The surface this binder covers on its target, an EVE domain-containing protein from Eubacteriales, is made largely of loops and short strands. It offers exposed backbone, aromatic rings, prolines and a scattering of charges. Everything we say here about structures and binding is computed, and none of it is measured.

Here is the target: MTSWVIPCNEKYYNHRDAFANLEYIDWRQSTNVEIGDEVYIYVGQSVGAILYKCNVINVDMNTCSDNDMEYNINGQLSTVGRYMRLKLVQSFEDGKFPRKALLENGLKTVQGPTKATEQLIAYLEQ

And here is our starting minibinder, 72 residues long: MDDLFGGYDEKKLVAEFKKAKNKKQVVEAYIEYRERHGLLFDDDVDEDELAESFAENFDYFFKENGMDFSKL

A model of the two together, with the target as the first chain:
Amino acid sequence: MTSWVIPCNEKYYNHRDAFANLEYIDWRQSTNVEIGDEVYIYVGQSVGAILYKCNVINVDMNTCSDNDMEYNINGQLSTVGRYMRLKLVQSFEDGKFPRKALLENGLKTVQGPTKATEQLIAYLEQ
Amino acid sequence: MDDLFGGYDEKKLVAEFKKAKNKKQVVEAYIEYRERHGLLFDDDVDEDELAESFAENFDYFFKENGMDFSKL
């Protein structure tokens, strides 16, 4: 089981409505993620915080759900490539895991999906 | 959604990766792509950490595109 930090740019994805309305979210898969892995979604820019903890329940999917497409902002979601299916475990308030605290507790660069450090995982699970 | 590719110029990004002669050039191409599309986060960019992430986490992506990042 691996824990991932995956960035989300709210200029291109309506994460608040997606995670509020969808039980499962299909996310573009670009890494060696496996079923049973954990994903923490770091929302950048004006938020600057980890807001969602998810479990990976499916991988190597060739398409995403039509329902996920409704939350794409200002861009066309490519249907070419792989998708993983995420199940929301927990949402966090904007102030709970802000960037400054994350950096102090082992967050590394988040310019793409990356594995969470043991220090960061311990911090997020308190 | 994964912002890594955003559905914009993924094929163009892969083409730039294939021109790279070393890991640093792959990382620089990725950073330039993200800057061009306004996808960089406010976090400091650490090229060494990003290269490590590419080596550790993205071998599947590179191999699907006919590349082997570890051999650069």
């Amino acid at each position: 089981m691996t824990s991932w930090v995956i960035p989300c740019n709210e200029k291109y994805y309506n994460h608040r409505d997606a995670f509020a309305n969808l039980e499962y979210i299909d996310w573009r898969q670009s890494t060696n993620v496996e079923i049973g892995d954990e994903v923490y979604i770091y929302v950048g820019q004006s938020v600057g915080a980890i807001l969602y903890k998810c479990n990976v329940i499916n991988v190597d999917m060739n398409t995403c759900s039509d329902n996920d497409m409704e939350y794409n902002i200002n861009g066309q979601l490519s249907t070419v490539g792989r998708y993983m299916r995420l199940k929301l475990v927990q949402s966090f308030e904007d102030g709970k895991f802000p960037r400054k605290a994350l950096l102090e507790n082992g967050l590394k660069t988040v310019q793409g999906p990356t594995k969470a450090t043991e220090q960061l995982i311990a911090y997020l699970e308190q | 959604m994964d912002d890594l590719f955003g559905g914009y110029d993924e094929k163009k990004l892969v083409a730039e990766f294939k021109k790279a002669k070393n890991k640093k050039q792959v990382v620089e191409a990725y950073i330039e792509y993200r800057e061009r599309h306004g996808l960089l986060f406010d976090d400091d960019v650490d090229e060494d950490e990003l290269a490590e992430s590419f080596a550790e986490n993205f071998d599947y992506f590179f191999k699907e595109n006919g590349m082997d990042f570890s051999k650069l």

Each step makes one or more swaps in the binder and compares the result with the parent sequence, the best design up to that point.

## Step 1: M1G, G6H and S53N

In the binder's opening loop, Met1 rests against the target's Tyr13, Asp68, Leu77 and Tyr83, while Gly6 only grazes Gln76. Ser53, in the third helix, hydrogen-bonds to the backbone of the target's Pro113.

Predicted binding is improved, and this becomes the parent sequence. Gly1 makes backbone-to-backbone hydrogen bonds with the target's Asp26 and Arg28, and its backbone also bonds to Asp68. His6 meets the target's Tyr12, and Asn53 keeps the Pro113 bond while adding one to Thr114. The new hydrogen bonds may help, but we cannot divide the credit among the swaps.

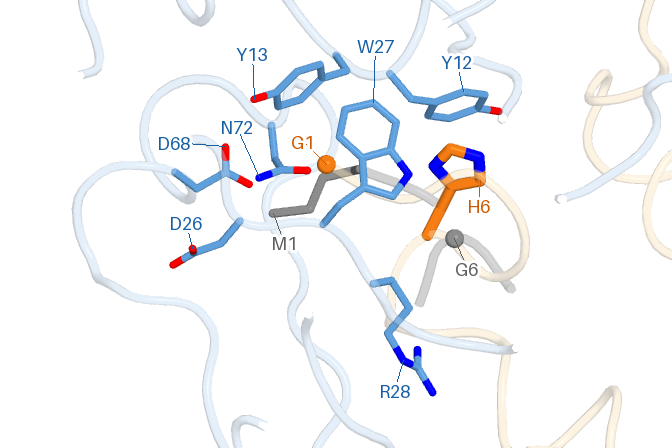
M1G and G6H near the target's Tyr12, Asp26, Arg28 and Asp68, with old side chains in gray, new ones in orange and target residues in blue. Dashes in these pictures mark polar contacts in a single prediction; a bond that most other predictions lack is treated as absent in the text.

## Step 2: G1L

We stay with binder position 1, where glycine bonds through its backbone to the target's Asp26, Arg28 and Asp68.

The calculation disfavors leucine, so glycine stays. Leu1 lies against the target's Tyr13 and Leu77, much as methionine did, and the backbone bonds are gone. That hydrophobic contact seems a poor trade for them.

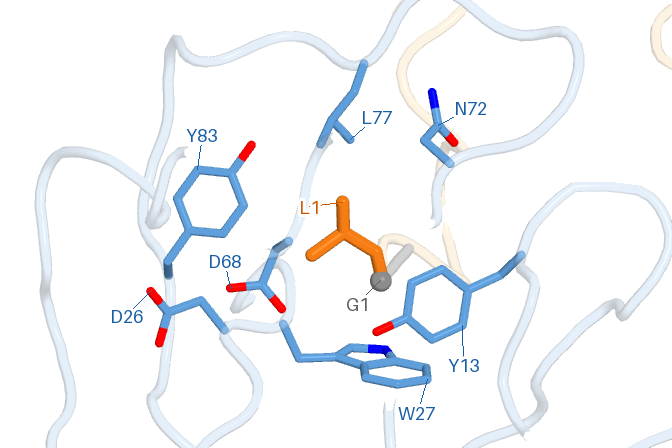
G1L among the target's Tyr13, Asp26, Asp68 and Leu77.

## Step 3: F41L

The binder's Phe41, in the loop between its second and third helices, touches the target's Pro7, Cys8, Asn9 and Gly44. Its backbone bonds to the target's Gln111.

This swap is favored by the calculation and is carried forward. Leucine keeps all those contacts except Gly44. The smaller side chain may settle in more easily, though no new contact explains the gain.

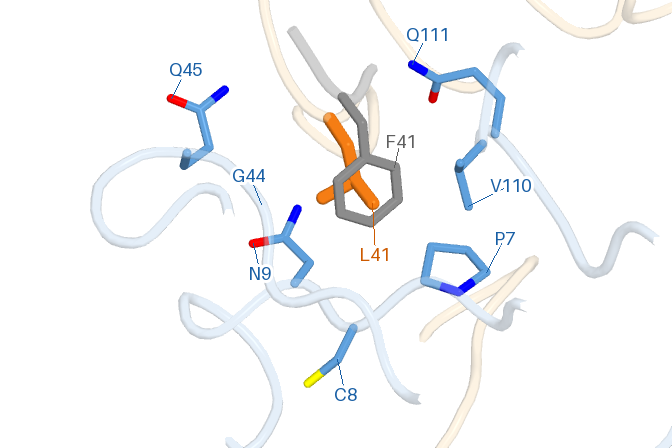
F41L beside the target's Pro7, Cys8, Asn9 and Gln111.

## Step 4: F5Y and D44E

Both swaps fall in binder loops. Phe5 has no lasting contact with the target, and Asp44 forms a salt bridge with the target's Arg99.

Predicted binding is essentially unchanged, and we keep the parent sequence. Tyr5 finds no steady partner either, and Glu44 preserves the salt bridge, as we might expect when the charge stays the same.

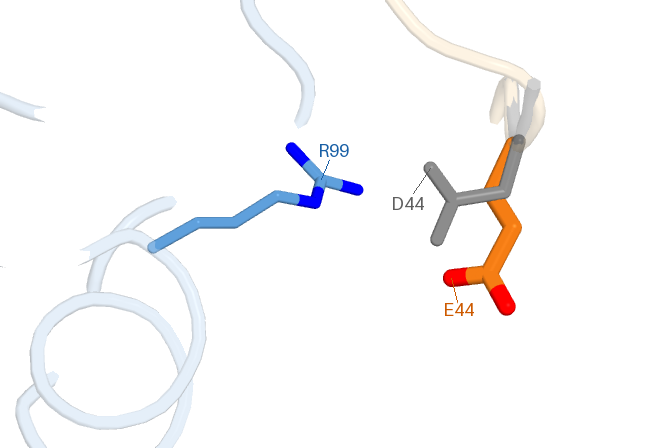
D44E and the target's Arg99.

## Step 5: D3Y

Back in the opening loop, the binder's Asp3 sits against the target's Ile6, Pro7 and Pro113.

The calculation has no real preference, so aspartate stays. Tyrosine keeps those neighbors, reaches the target's Trp27 and Gly112, and hydrogen-bonds to Ser30. However, the binder's Asp2 and Leu4 lose contacts, so gains and losses may cancel.

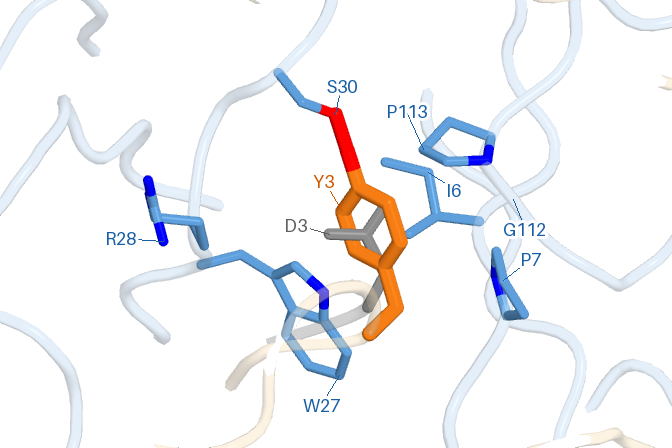
D3Y with the target's Ile6, Pro7, Trp27, Ser30 and Pro113.

## Step 6: G1F

Now a ring replaces the binder's Gly1, whose backbone holds the target's Asp26, Arg28 and Asp68.

Predicted binding stays about level, and glycine remains. Phe1 nestles against the target's Tyr12, Tyr13 and Trp27 and, unlike leucine, keeps the backbone bonds to Asp26 and Arg28. This suggests that the pairing matters more than side-chain size.

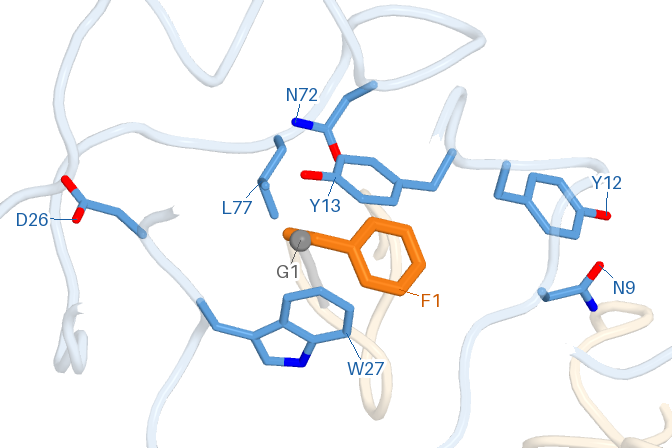
G1F near the target's Tyr12, Tyr13, Asp26 and Trp27.

## Step 7: N53F

On the binder's third helix, Asn53 hydrogen-bonds to the target's Thr114 and to the backbone of Pro113.

With phenylalanine, predicted binding is reduced, and we keep asparagine. The ring touches the target's Thr31 and Pro113 but cannot make those hydrogen bonds, which probably leaves polar target groups without a partner.

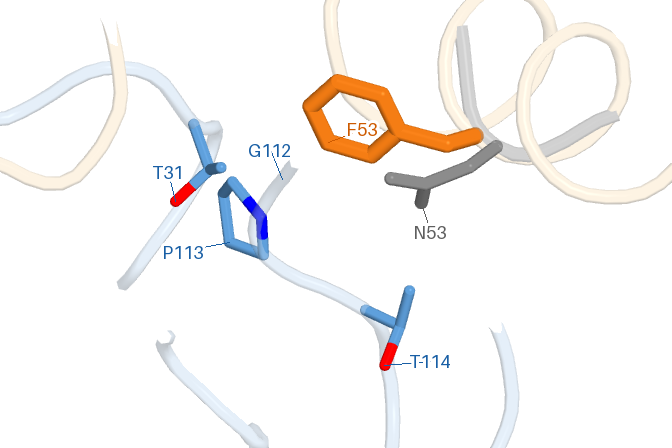
N53F beside the target's Thr31, Pro113 and Thr114.

## Step 8: H6V, N53I and F58S

The binder's His6 touches the target's Tyr12, and Asn53 bonds to Pro113 and Thr114. Further along the third helix, the binder's Phe58 covers the target's Thr31 and Pro113.

The combination is strongly disfavored by the calculation and is dropped. Val6 merely brushes the target's Leu77, Ile53 touches Thr114 without hydrogen bonding, and Ser58 hardly reaches Ser30. Each position gives something up, so we cannot blame any one swap.

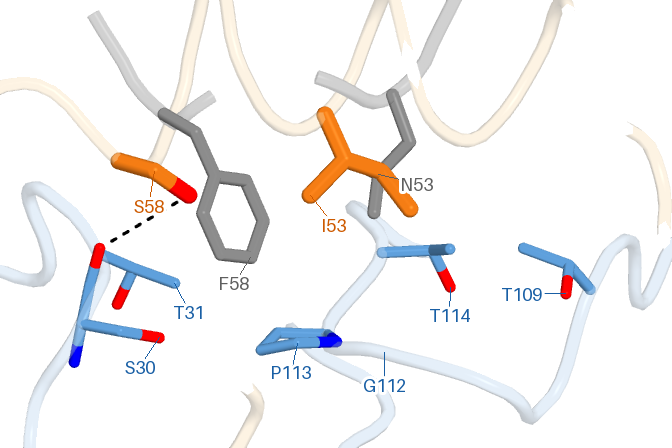
N53I and F58S facing the target's Ser30, Thr31, Pro113 and Thr114.

## Step 9: L4F, L41M and E52S

The binder's Leu4 touches the target's Ser30, and Leu41 lies on Pro7, Cys8 and Asn9. In the third helix, Glu52 has only a glancing contact with the target's Lys108.

We see little change in predicted binding, and the parent sequence stands. Phe4 and Ser52 make no steady target contact. Met41 loses Cys8 but reaches the target's Tyr42 and Val110 and keeps the backbone bond to Gln111. Methionine looks tolerable here, although opposing effects could be hidden.

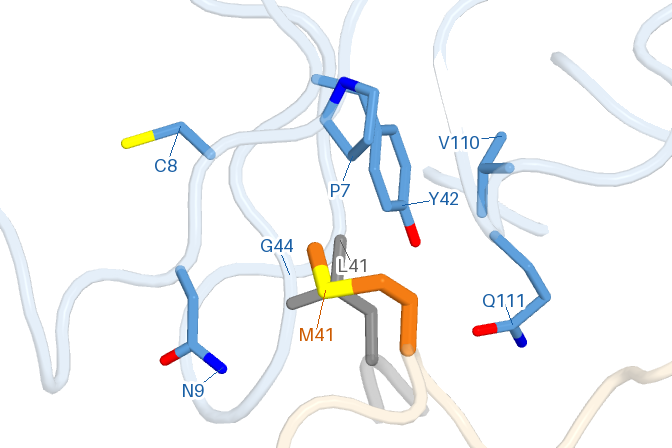
L41M among the target's Pro7, Asn9, Tyr42, Val110 and Gln111.

## Step 10: F54L and F58S

Two rings on the binder's third helix change. Phe54 has no regular contact with the target, while Phe58 covers the target's Thr31 and Pro113.

Predicted binding is reduced, so both rings stay. Leu54 also stays clear of the target, and Ser58 only skims its Ser30. Uncovering the proline is a plausible cost, but F54L could also disturb the binder's own packing.

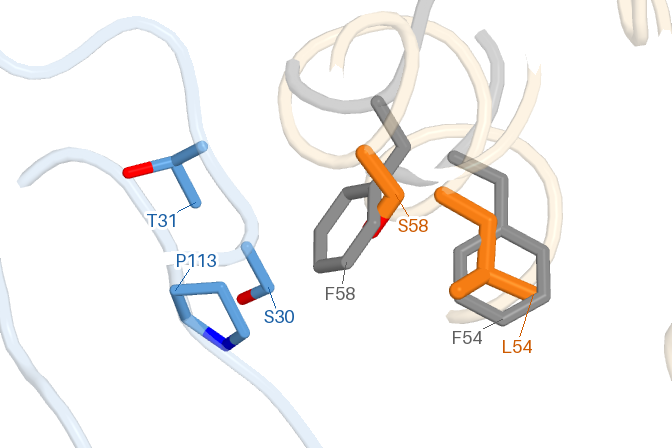
F58S and F54L with the target's Ser30, Thr31 and Pro113.

## Step 11: E49L

The binder's Glu49, early in the third helix, leans on the target's Lys108 and hydrogen-bonds to Thr109.

The calculation rates the two designs about equally, and glutamate is retained. Leucine keeps the Lys108 contact and loses the bonds to Thr109. Those bonds may add little, perhaps because water can replace them.

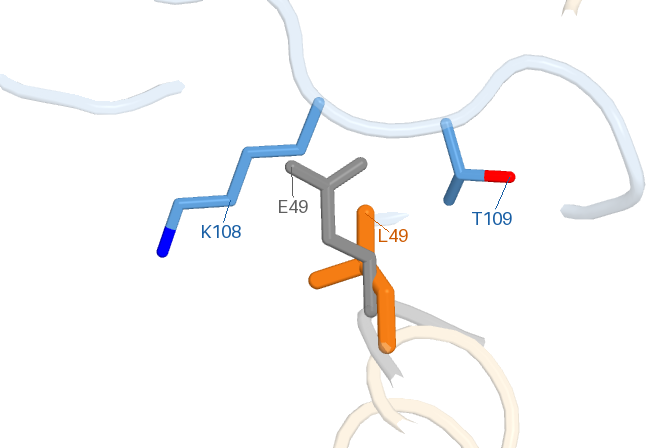
E49L next to the target's Lys108 and Thr109.

## Step 12: Y8P

Tyr8, in the binder's opening loop, makes only faint contact with the target's Tyr12 and Asn74.

Proline is favored by the calculation and joins the parent sequence. It touches the target's Leu77, and the loop rearranges. The binder's Asp2 gains a backbone bond to the target's Trp27 and a salt bridge with Arg28. The binder's Asp3 leaves Ile6 and Pro7 and pairs with Arg28's backbone. Proline restricts the chain, which may hold the loop in a shape suited to this strand.

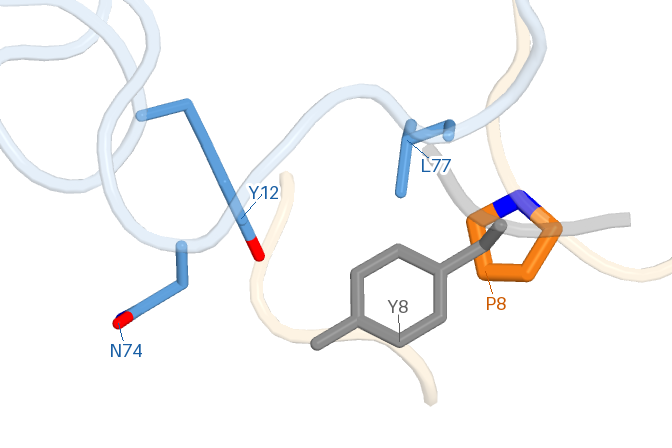
Y8P near the target's Tyr12, Asn74 and Leu77.

## Step 13: V27A and D46N

The binder's Val27, in the second helix, makes no steady target contact. Asp46, in the following loop, bonds through its backbone to the target's Thr109.

Predicted binding is improved, and we carry both swaps forward. Neither new residue holds on to the target, but the binder's Leu40, Leu41 and Asp42 gain contacts with the target's Gln111, Val110 and Gly44, respectively. Meanwhile, the binder's Tyr30 and Arg34 lose hydrogen bonds to Gln111. The loop may be reseating, and either swap could be responsible.

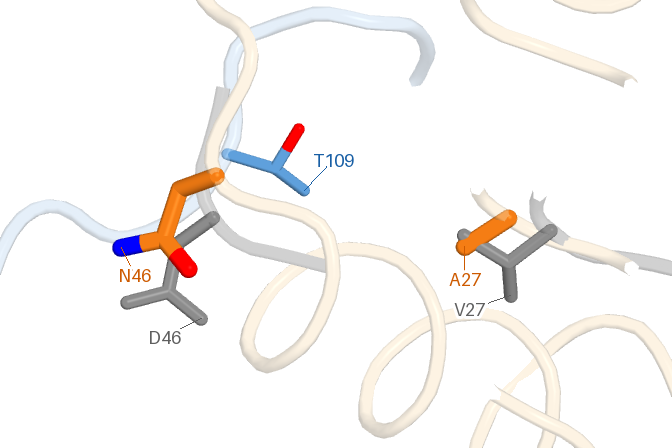
D46N and V27A, with the target's Thr109.

## Step 14: H6F

In the present parent sequence, the binder's His6 rests against the target's Val80.

The swap is disfavored by the calculation, so histidine stays. Phe6 lies on the target's Arg28 and Ser30 instead, and the binder's Asp3 loses touch with Gln29. The relocated ring may disturb the loop's fit along that stretch.

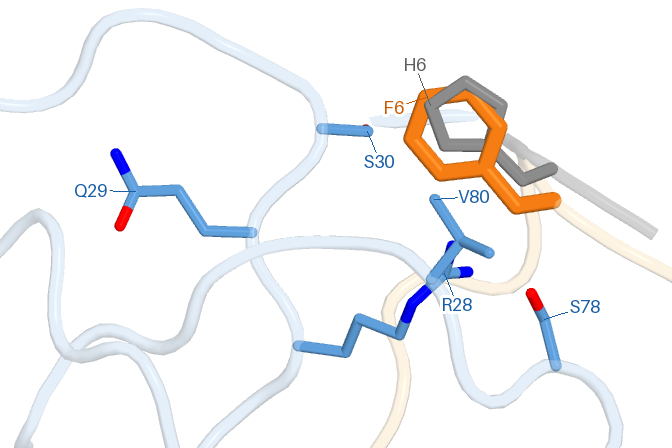
H6F with the target's Arg28, Gln29, Ser30 and Val80.

## Step 15: Y30G

The binder's Tyr30 sits in the second helix and now scarcely touches the target's Gln111.

Predicted binding is sharply reduced, and we keep tyrosine. Gly30 has no steady target contact, and the binder's Asp2 and Asp3 lose their salt bridge and backbone pairing with the target's Arg28. So faint a direct contact cannot explain the drop. More likely the ring supports the binder's fold, and glycine also makes helices less stable.

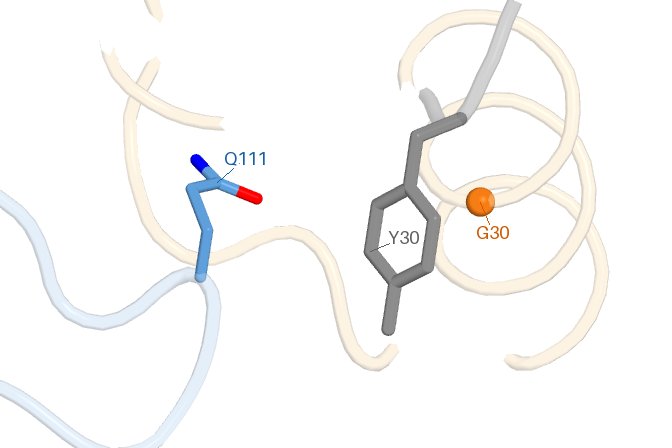
Y30G and the target's Gln111.

## Step 16: D3E, L4R and N57T

The binder's Asp3 pairs with the backbone of the target's Arg28 and hydrogen-bonds to Ser30. Leu4 now lies on the target's Pro7, Cys8 and Asn9, and Asn57, in the third helix, touches the target's Trp4 and Lys115.

The calculation heavily disfavors this set, and the parent sequence stands. Glu3 touches the target's Pro7 and Pro113 but loses its hydrogen bonds. Arg4 turns to the backbone of the target's Gln76, and Thr57 bonds to that of Pro113. The binder's Asp2 also releases Trp27 and Arg28. The opening loop appears to lose its register, though no swap is isolated.

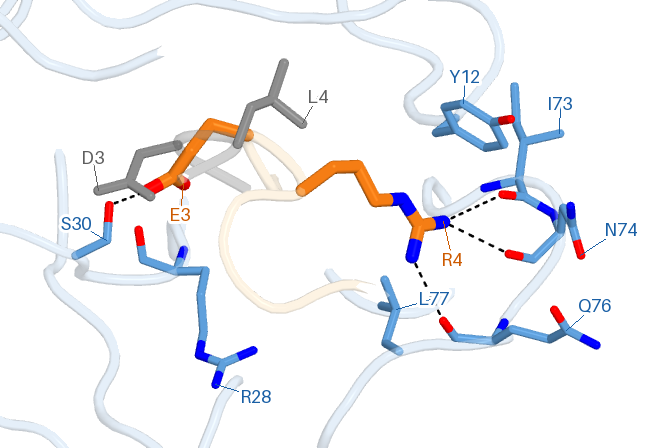
D3E and L4R near the target's Arg28, Ser30 and Gln76.

## What this target wants

The best design overall comes from step 13 and carries M1G, G6H, Y8P, V27A, F41L, D46N and S53N. The calculation favors it by a wide margin over the start, and its predicted interface is confident.

Here is its sequence: GDDLFHGPDEKKLVAEFKKAKNKKQVAEAYIEYRERHGLLLDDDVNEDELAENFAENFDYFFKENGMDFSKL

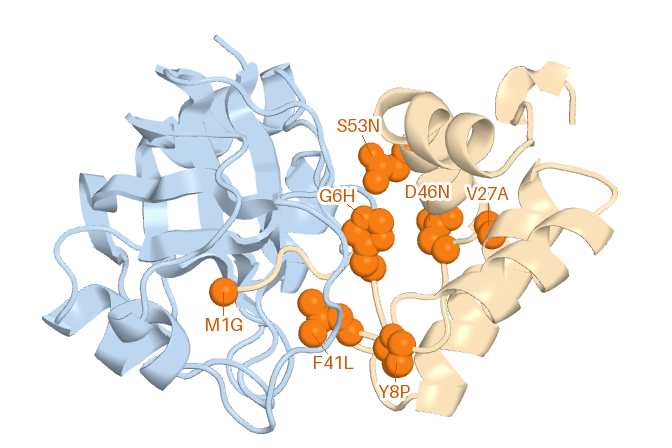
The whole final complex, with the target in pale blue, the binder in pale orange and side chains that differ from the start as orange spheres.

The predictions favor an opening loop whose first three residues bond through their backbone to the target's Asp26 to Arg28. Glycine suits binder position 1, with phenylalanine tolerated. Asp2 supplies a salt bridge, Leu4 covers the target's Pro7 to Asn9, histidine is preferred to phenylalanine at position 6, and proline is favored at position 8.

In the middle loop, they favor leucine over phenylalanine at binder position 41, with Asp42 and Asp44 hydrogen-bonding to the target's Tyr42 and Thr109. On the third helix, they favor a hydrogen-bonding side chain such as asparagine at position 53. They probably favor a ring at position 58 over the target's Pro113 too, though that position was never changed alone. Position 49 is more forgiving.

The predictions argue against leucine at binder position 1, against trading Asn53's hydrogen bonds for hydrophobic bulk, and against cutting Tyr30 down to glycine, however little it touches the target.